The starting design is a nanobody that sits against its target using CDR2, CDR3 and part of its framework. That target is a dinitrogenase iron-molybdenum cofactor biosynthesis domain-containing protein from Anaerotignum, possibly just one domain of it. Nothing here has been tested at the bench: structures and effects on binding are all model predictions.

Target: MRLALLGGFLVRVAIPTRDGRIESVFSRAEEFTIYDVEIELVKSKVTAPLGGRELGSFLMEEAINVVICGKIRSGTRNIMRVKRVELLYGVTGNADDIMIRYLSGERLGNVDENAFWSNDGEGLE

Starting nanobody: QVQLVESGGGLVQAGGSLRLSCAASGYIFSINAMGWFRQAPGKEREGVAAMKVKTGAILYADSVKGRFTISRDKGKNTVYLQMDSLKPEDTATYYCAATSNKLWHLEWDHWGQGTQVTVSS

A model of the two together, with the target as the first chain:
Amino acid sequence: MRLALLGGFLVRVAIPTRDGRIESVFSRAEEFTIYDVEIELVKSKVTAPLGGRELGSFLMEEAINVVICGKIRSGTRNIMRVKRVELLYGVTGNADDIMIRYLSGERLGNVDENAFWSNDGEGLE
Amino acid sequence: QVQLVESGGGLVQAGGSLRLSCAASGYIFSINAMGWFRQAPGKEREGVAAMKVKTGAILYADSVKGRFTISRDKGKNTVYLQMDSLKPEDTATYYCAATSNKLWHLEWDHWGQGTQVTVSS
Repeated sequence: MRLALLGGFLVRVAIPTRDGRIESVFSRAEEFTIYDVEIELVKSKVTAPLGGRELGSFLMEEAINVVICGKIRSGTRNIMRVKRVELLYGVTGNADDIMIRYLSGERLGNVDENAFWSNDGEGLE
Repeated sequence: QVQLVESGGGLVQAGGSLRLSCAASGYIFSINAMGWFRQAPGKEREGVAAMKVKTGAILYADSVKGRFTISRDKGKNTVYLQMDSLKPEDTATYYCAATSNKLWHLEWDHWGQGTQVTVSS
């Protein structure tokens, strides 16, 4: 029986792309396709250039919550962690097809599951 | 099974602050994210803030970004929502929630009973 309560978040997902396909090496990305996702629905889709911005600035300015990408270096993965952005990496294919798989709950690529404590136990008690 | 218990709700004047707490217990090893939702009378339930338990990734609703802060204690199964610069439109029942889904946007599995937050003008 499906629960009647719909409780998900609006999530902005960025995929580095060239001509609708994922850019296989993250450092070569010049633009991103950005999807607004809620539950099973893409609510909007835009392409935005990195435009000379540092990655961290891009992530914050475009309000990115999730990055799905191909090959990515550990230093760049650390930027995602510091900015509190979820990262799925090692993914290939057409960006729209990747989003269909993502919406369905398919396990994509590698999730960066190493614990880090950027907000670890400060406790606001 | 997972139990979530909220505390910290109440009545506060606009511009004030409040901190909500949510303690998780039971079979929590499958939980991938914890967070807060709210529902005002006559409105749909909406996500407020969430945190991935393993990575620390955080998501805020646009309406609360910069005013609300989600946090957790290291080693504890408790998340907090610090609510600053409160506005009358923040008045709602606030629910702690948890999900075993790997993805934020999917339906969340576990819910607390809710705690009332009322912001007077």

Residues are numbered sequentially along each chain, without an antibody numbering scheme. The binder's Phe37, Ala50, Leu59 and Trp108 gather around the target's Phe9, which lies in a loop. In CDR2, Lys52 forms a salt bridge with the target's Glu86, and Ile58 makes a backbone hydrogen bond with the target's Arg84. CDR3 reaches the target's Val11, Val37 and Ile39. Each round applies one or more swaps to the current lead, the best design so far, and only improvements are kept.

Round one tries Thr55Gly in CDR2, where the threonine grazes the target's Asp112, Glu113, Asn114 and Phe116. The swap is predicted to be advantageous and is kept. Glycine only brushes the target's Trp117, so contacts explain little, though its flexibility may ease the CDR2 turn.

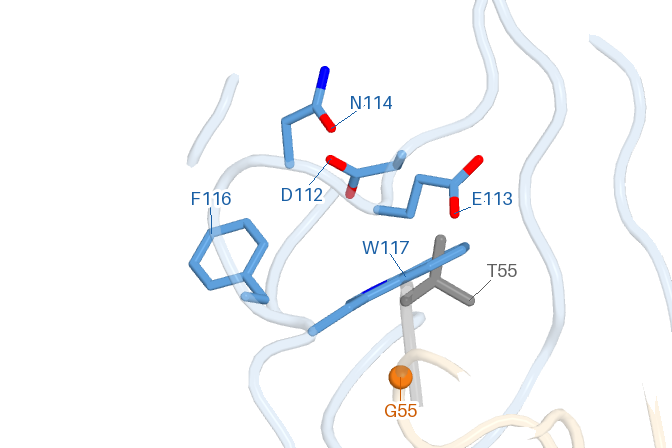
Thr55Gly beside the target's Asp112 to Asn114, Phe116 and Trp117, with the old side chain gray, the new one orange and target residues blue. In every panel, a dashed line is a polar contact in that particular model; the text counts only contacts that most of the models share.

Next comes Lys54Arg/Lys102Tyr. The binder's Lys54 skims the target's Glu113, while its Lys102 sits near the like charge of the target's Arg107. The pair is predicted to be advantageous and joins the current lead. Arg54 packs against the target's Glu113 to Ala115, and the new tyrosine rests on the target's Arg107 and hydrogen-bonds to the backbone there and at Glu106. Relieving charge repulsion plausibly helps, although either swap could be responsible.

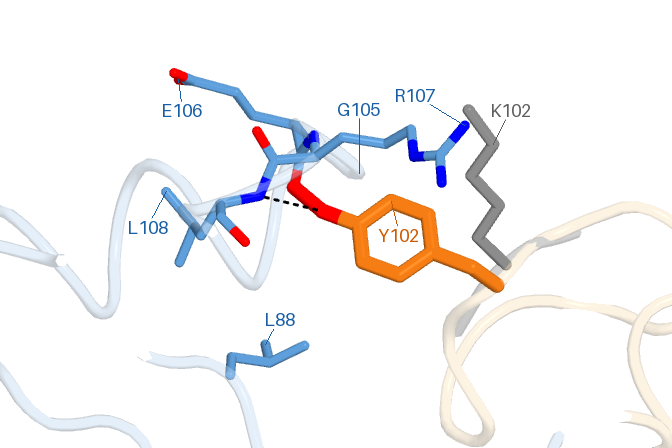
Lys102Tyr with the target's Gly105 to Leu108.

Round three is His105Leu in CDR3. The histidine lies against the target's Val37, Glu38, Ile39, Tyr102 and Leu103, and pairs backbones with Ile39. This is predicted to be severely damaging. No reliable pose emerges, suggesting that leucine cannot simply stand in for the flat, polar ring in this arrangement.

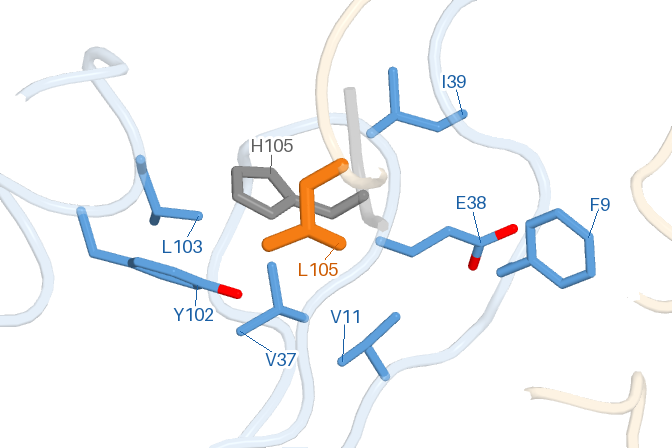
His105Leu among the target's Val37 to Ile39, Tyr102 and Leu103.

Ala57Glu alters a CDR2 residue that rests on the target's Glu86. The swap is predicted to be very damaging, and the model cannot place the binder with confidence. A longer, negative side chain probably crowds and repels the target's glutamate.

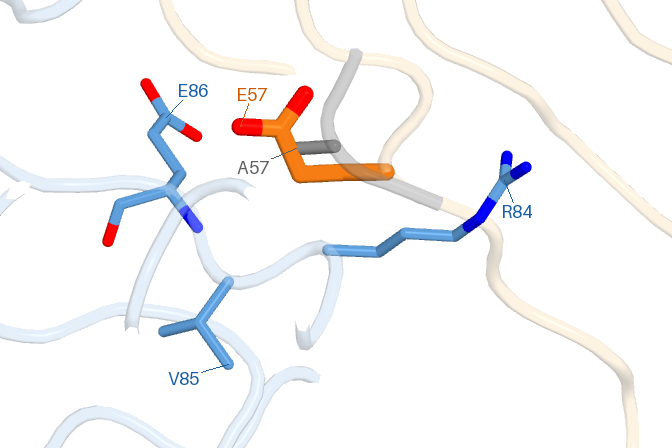
Ala57Glu next to the target's Arg84, Val85 and Glu86.

Round five tests Ala50Ile, at the binder's methyl group touching the target's Phe9. It is predicted to be highly damaging, with no convincing complex. Isoleucine is hydrophobic, but its branched bulk likely takes space the ring needs.

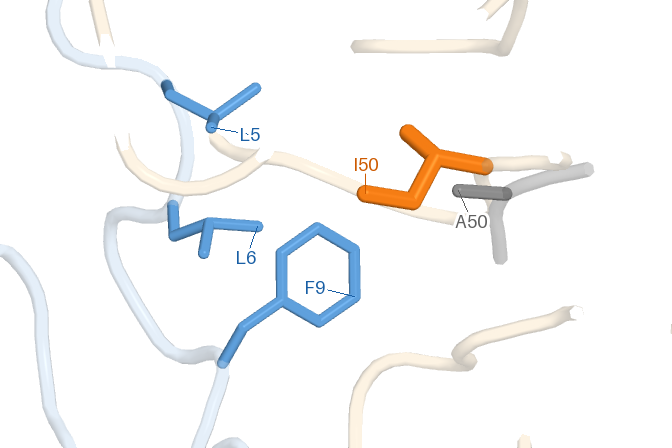
Ala50Ile with the target's Leu5, Leu6 and Phe9.

Ala50Gly removes that same methyl group. This is predicted to be damaging, though less drastically. Glycine hardly reaches the target's Phe9, and the binder's Trp104 loses its backbone bond to Phe9 and its packing against Val11, despite some gains elsewhere. Alanine seems the right size for the gap.

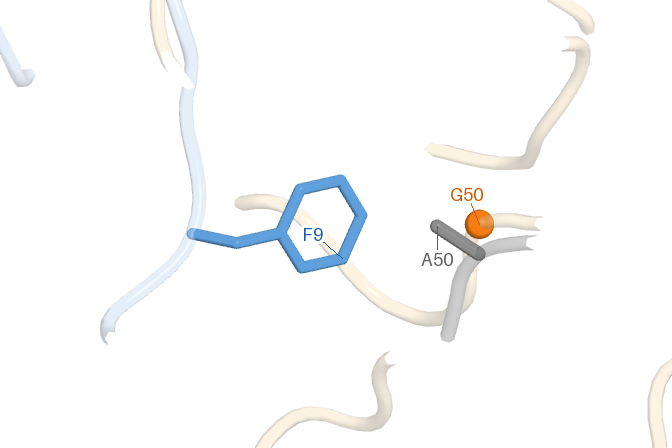
Ala50Gly beside the target's Phe9.

Round seven combines Lys52Arg/Ile58Glu/Leu59Trp/Glu107Ile. The first three positions hold the target's Glu86, Arg84, and Phe9 with Asn65, respectively, while the binder's Glu107 grazes the target's Leu5 to Gly8 and Ile39. The set is predicted to be severely damaging and yields no dependable pose. Tryptophan may overfill the space by Phe9, but blame cannot be assigned.

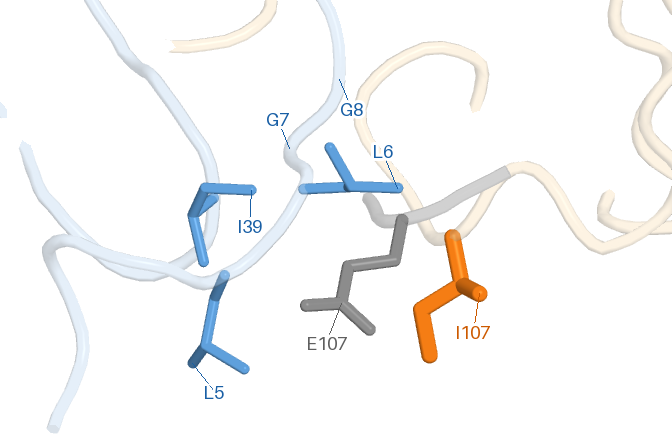
Glu107Ile, with the variant laid onto the earlier pose, near the target's Leu5 to Gly8 and Ile39.

Ala50Asp/Trp104Ile changes two binder neighbors of the target's Phe9. The alanine touches its ring, and the tryptophan bonds to its backbone, packs against the target's Val11 and hydrogen-bonds to Glu86. Together the swaps are predicted to be very damaging, leaving the pose unresolved. Burying a charge beside an aromatic ring could be costly, as could losing the tryptophan's hydrogen-bond donor.

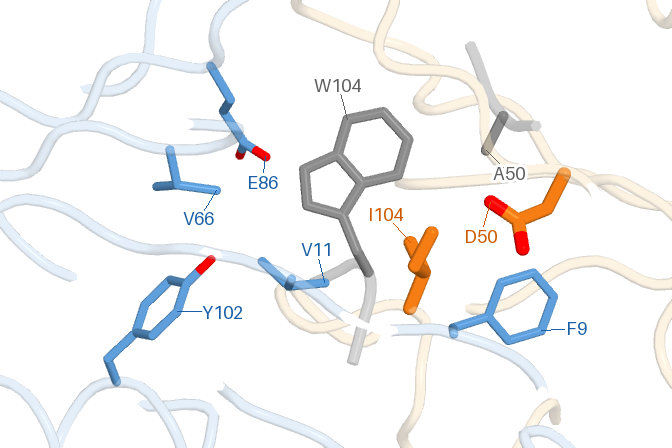
Trp104Ile and Ala50Asp with the target's Phe9, Val11 and Glu86.

Round nine makes Leu59Ile in CDR2, where leucine contacts the target's Phe9 and Asn65. The swap is predicted to be advantageous and is carried forward. Isoleucine keeps those partners and adds the target's Val11. Branching nearer the backbone apparently fits this hydrophobic patch better without adding bulk.

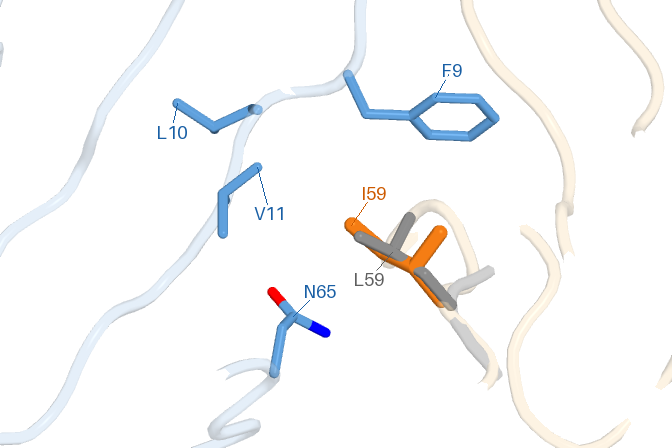
Leu59Ile with the target's Phe9, Val11 and Asn65.

Round ten brings Ile58Met/Ile59Leu/His105Leu/Glu107Arg. The binder's Ile58 holds the target's Arg84, Ile59 covers the Phe9 patch, His105 pairs with Ile39, and Glu107 touches Leu6. The combination is predicted to be highly damaging. The pose shifts, with the binder's Leu105 moving to the target's Val11 and its Arg107 forming a salt bridge with Glu40. Met58 retains the Arg84 contacts, but Leu59 and Trp104 both lose Val11, and backbone bonds to the target's Gly7 and Phe9 break. The gains apparently fail to cover the losses.

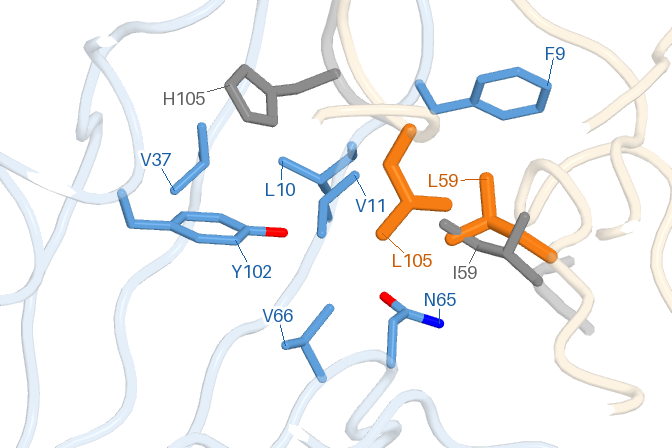
His105Leu and Ile59Leu around the target's Phe9, Val11, Val37 and Asn65.

Phe29Leu/Gly55Ser/Ile58Thr/His105Trp follows. The binder's Phe29 has no steady partner, Gly55 skims the target's Arg81 and Glu113, and Ile58 and His105 sit at Arg84 and Ile39 as before. This set is predicted to be severely damaging. In a shifted pose, Leu29 reaches the target's Trp117 and Thr58 keeps Arg84, but Trp105 lacks the Ile39 backbone bond and Trp104 loses its bond to Phe9. The larger ring may displace CDR3, though it is not tested alone.

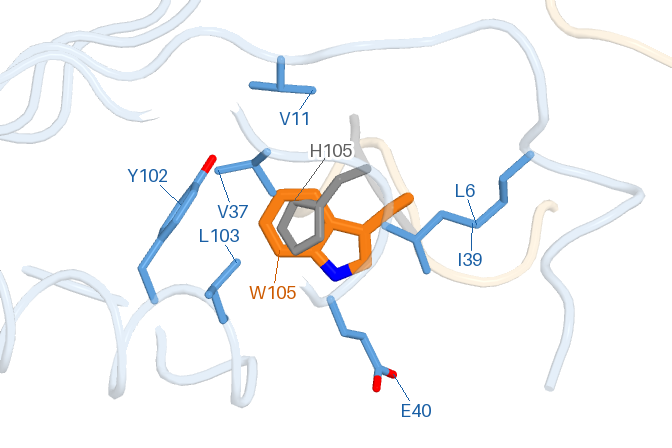
His105Trp among the target's Val37, Ile39, Glu40, Tyr102 and Leu103.

Round twelve tries Arg54Asn/Ile59Thr/Tyr102Pro/Leu103Ile. The binder's Arg54 now only grazes the target's Glu113, and Ile59 covers Phe9, Val11 and Asn65. Its Tyr102 leans on the target's Arg107, and its Leu103 on the target's Tyr102 and Gly105. The result is predicted to be very damaging, with no trustworthy pose. Proline could distort CDR3, and threonine offers the Phe9 patch less hydrophobic surface.

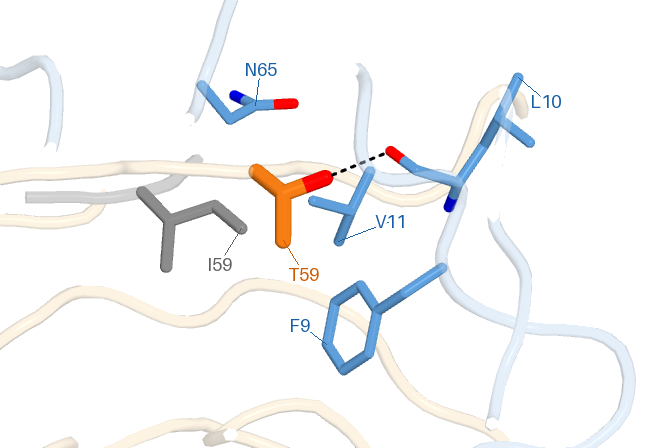
Ile59Thr with the target's Phe9, Val11 and Asn65.

His105Leu returns alone, now with Ile59 in place and the histidine still paired with the target's Ile39. Again it is predicted to be severely damaging. This time a shifted pose appears, with leucine on the target's Val11 and Val37. The Ile39 bond is gone and the binder's Trp104 lets go of Phe9 and Val11, so leucine seems to rearrange the loop without enough compensation.

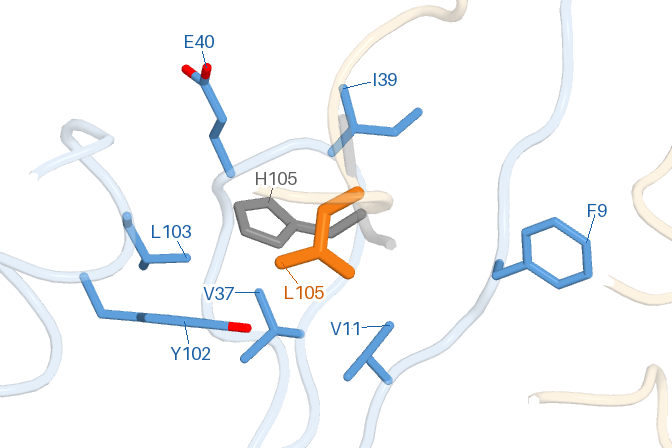
His105Leu with the target's Val11, Val37 and Ile39.

Round fourteen is Ile58Met/Ile59Leu/His105Leu/Trp108Tyr. The first three sit at the target's Arg84, Phe9 and Ile39, and the binder's Trp108 packs against Phe9 and bonds to the Gly7 backbone. The swaps are predicted to be highly damaging, and no confident placement is found. Undoing Ile59 while giving up the histidine may weaken two supports at once.

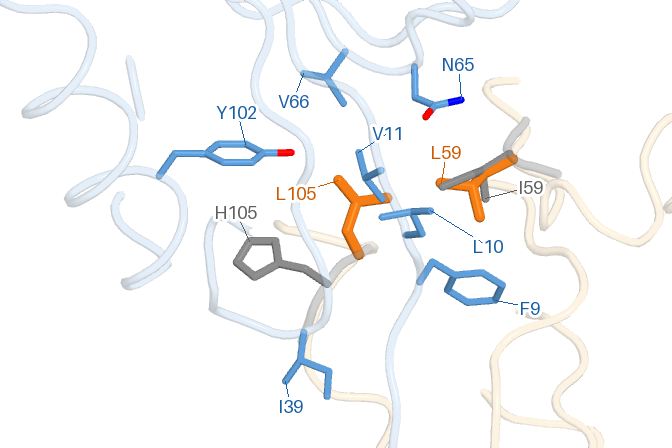
His105Leu and Ile59Leu near the target's Phe9, Val11, Ile39 and Asn65.

Lys52Gln/Gly55Tyr/Tyr102Ile/Leu103Val changes the binder's salt bridge to the target's Glu86, its glycine near Arg81 and Glu113, and the CDR3 pair touching the target's Arg107, Tyr102 and Gly105. This is predicted to be very damaging, without a credible pose. A bulky ring in the CDR2 turn is one suspect, and trimmed CDR3 packing is another.

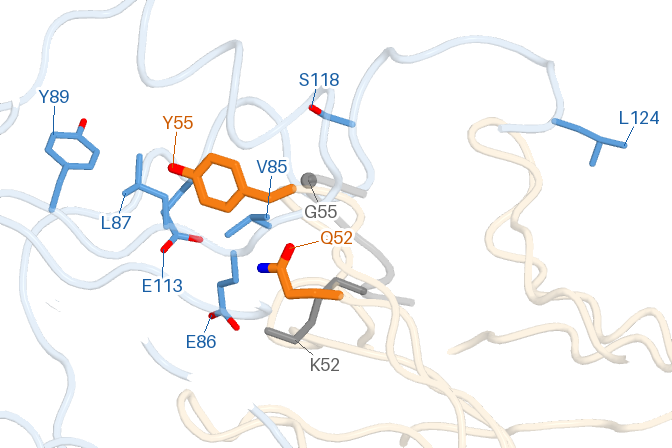
Gly55Tyr and Lys52Gln with the target's Glu86, Tyr89 and Glu113.

Round sixteen tests Lys52Asn/Thr99Ser/His105Leu/Glu107Arg. The binder's Lys52 bridges to the target's Glu86, Thr99 has no steady contact, His105 pairs with Ile39, and Glu107 touches Leu6. The set is predicted to be advantageous and becomes the current lead. The pose shifts, and Asn52 hydrogen-bonds to Glu86 while Ser99 stays out of contact. Leu105 settles on the target's Val11, and Arg107 gains a salt bridge to Glu40 and a bond to the backbone of the target's Leu103. The binder's Trp104 loses its bond to Phe9, but framework residues Arg45 and Gly47 pair backbones with the target's Gly7 and Gly8.

Arginine may supply the anchor that leucine lacks alone. Yet round ten contains both swaps, so the context must matter too: Asn52, Ser99, or keeping Ile58 and Ile59.

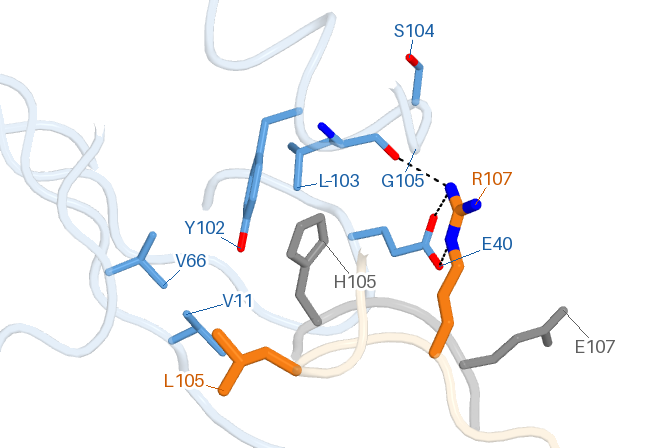
His105Leu and Glu107Arg, with the old binder laid onto the new pose, near the target's Val11, Glu40, Tyr102 and Leu103.

Phe29Ser/Asn32Lys/Asn101Ser/Trp108Tyr changes three binder residues with no steady contacts, plus the tryptophan on the target's Phe9. The group is predicted to be advantageous and is kept. The first three still make no stable contact, and Tyr108 only brushes Phe9. The binder's Leu103 gains the target's Glu40, while its Ile59 loses Val11. These contacts do not explain the improvement.

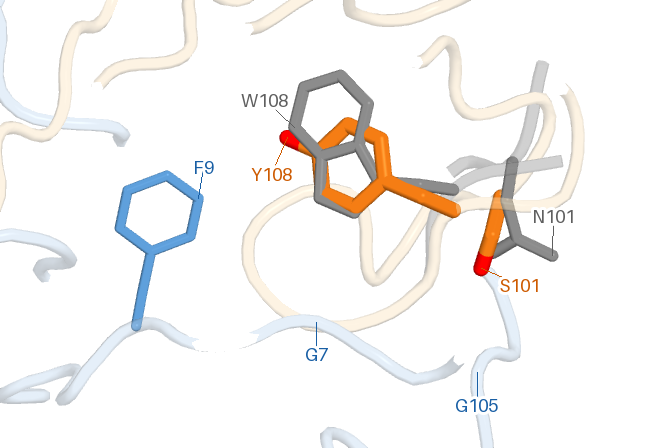
Trp108Tyr and Asn101Ser with the target's Gly7, Phe9 and Gly105.

Round eighteen tries Trp104Tyr, where the binder's tryptophan packs against and hydrogen-bonds to the target's Glu86. The swap is predicted to be damaging. Tyrosine keeps both interactions, and other contacts are traded, including the loss of the binder's Leu106 on the target's Glu40. The cause is unclear, though the larger ring may support CDR3 better.

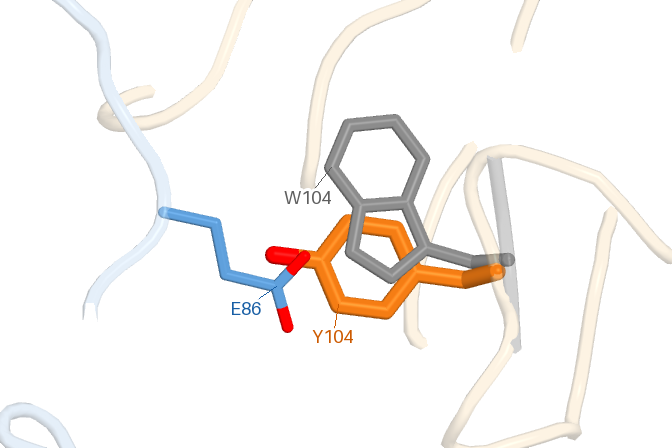
Trp104Tyr beside the target's Glu86.

The best design overall comes from round seventeen. It has a confidently modelled interface and is predicted to be far better than the start. It carries Phe29Ser/Asn32Lys/Lys52Asn/Lys54Arg/Thr55Gly/Leu59Ile/Thr99Ser/Asn101Ser/Lys102Tyr/His105Leu/Glu107Arg/Trp108Tyr.

Final nanobody: QVQLVESGGGLVQAGGSLRLSCAASGYISSIKAMGWFRQAPGKEREGVAAMNVRGGAIIYADSVKGRFTISRDKGKNTVYLQMDSLKPEDTATYYCAASSSYLWLLRYDHWGQGTQVTVSS

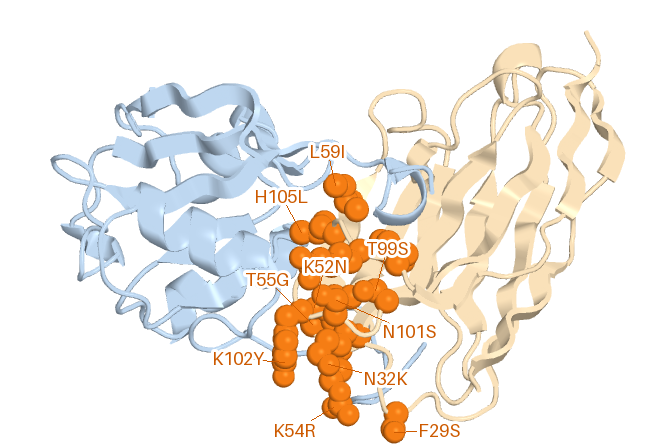
The whole final complex, with the target pale blue, the binder pale orange and side chains that differ from the start as orange spheres.

So what does this target want? The predictions favor a snug hydrophobic seat for its Phe9, built from the binder's Phe37, a small Ala50 and a branched Ile59, with Gly47 bonding to the adjacent backbone. Its Glu86 suits hydrogen-bond donors at binder positions 52 and 104, preferably tryptophan at 104, with a small, neutral Ala57 alongside. Its Arg84 is held by backbone bonds from the binder's Gly56 and Ile58, next to a favored glycine at 55.

In CDR3, the best modelled arrangement puts the binder's Tyr102 on the target's Arg107, its Leu105 and Leu106 on the target's Val11, and its Arg107 against the target's Glu40. The predictions argue against enlarging or removing the side chain at binder position 50, placing an acid at 57, or swapping His105 for leucine alone. That leucine is favored only as part of a wider set of changes that reseats the loop.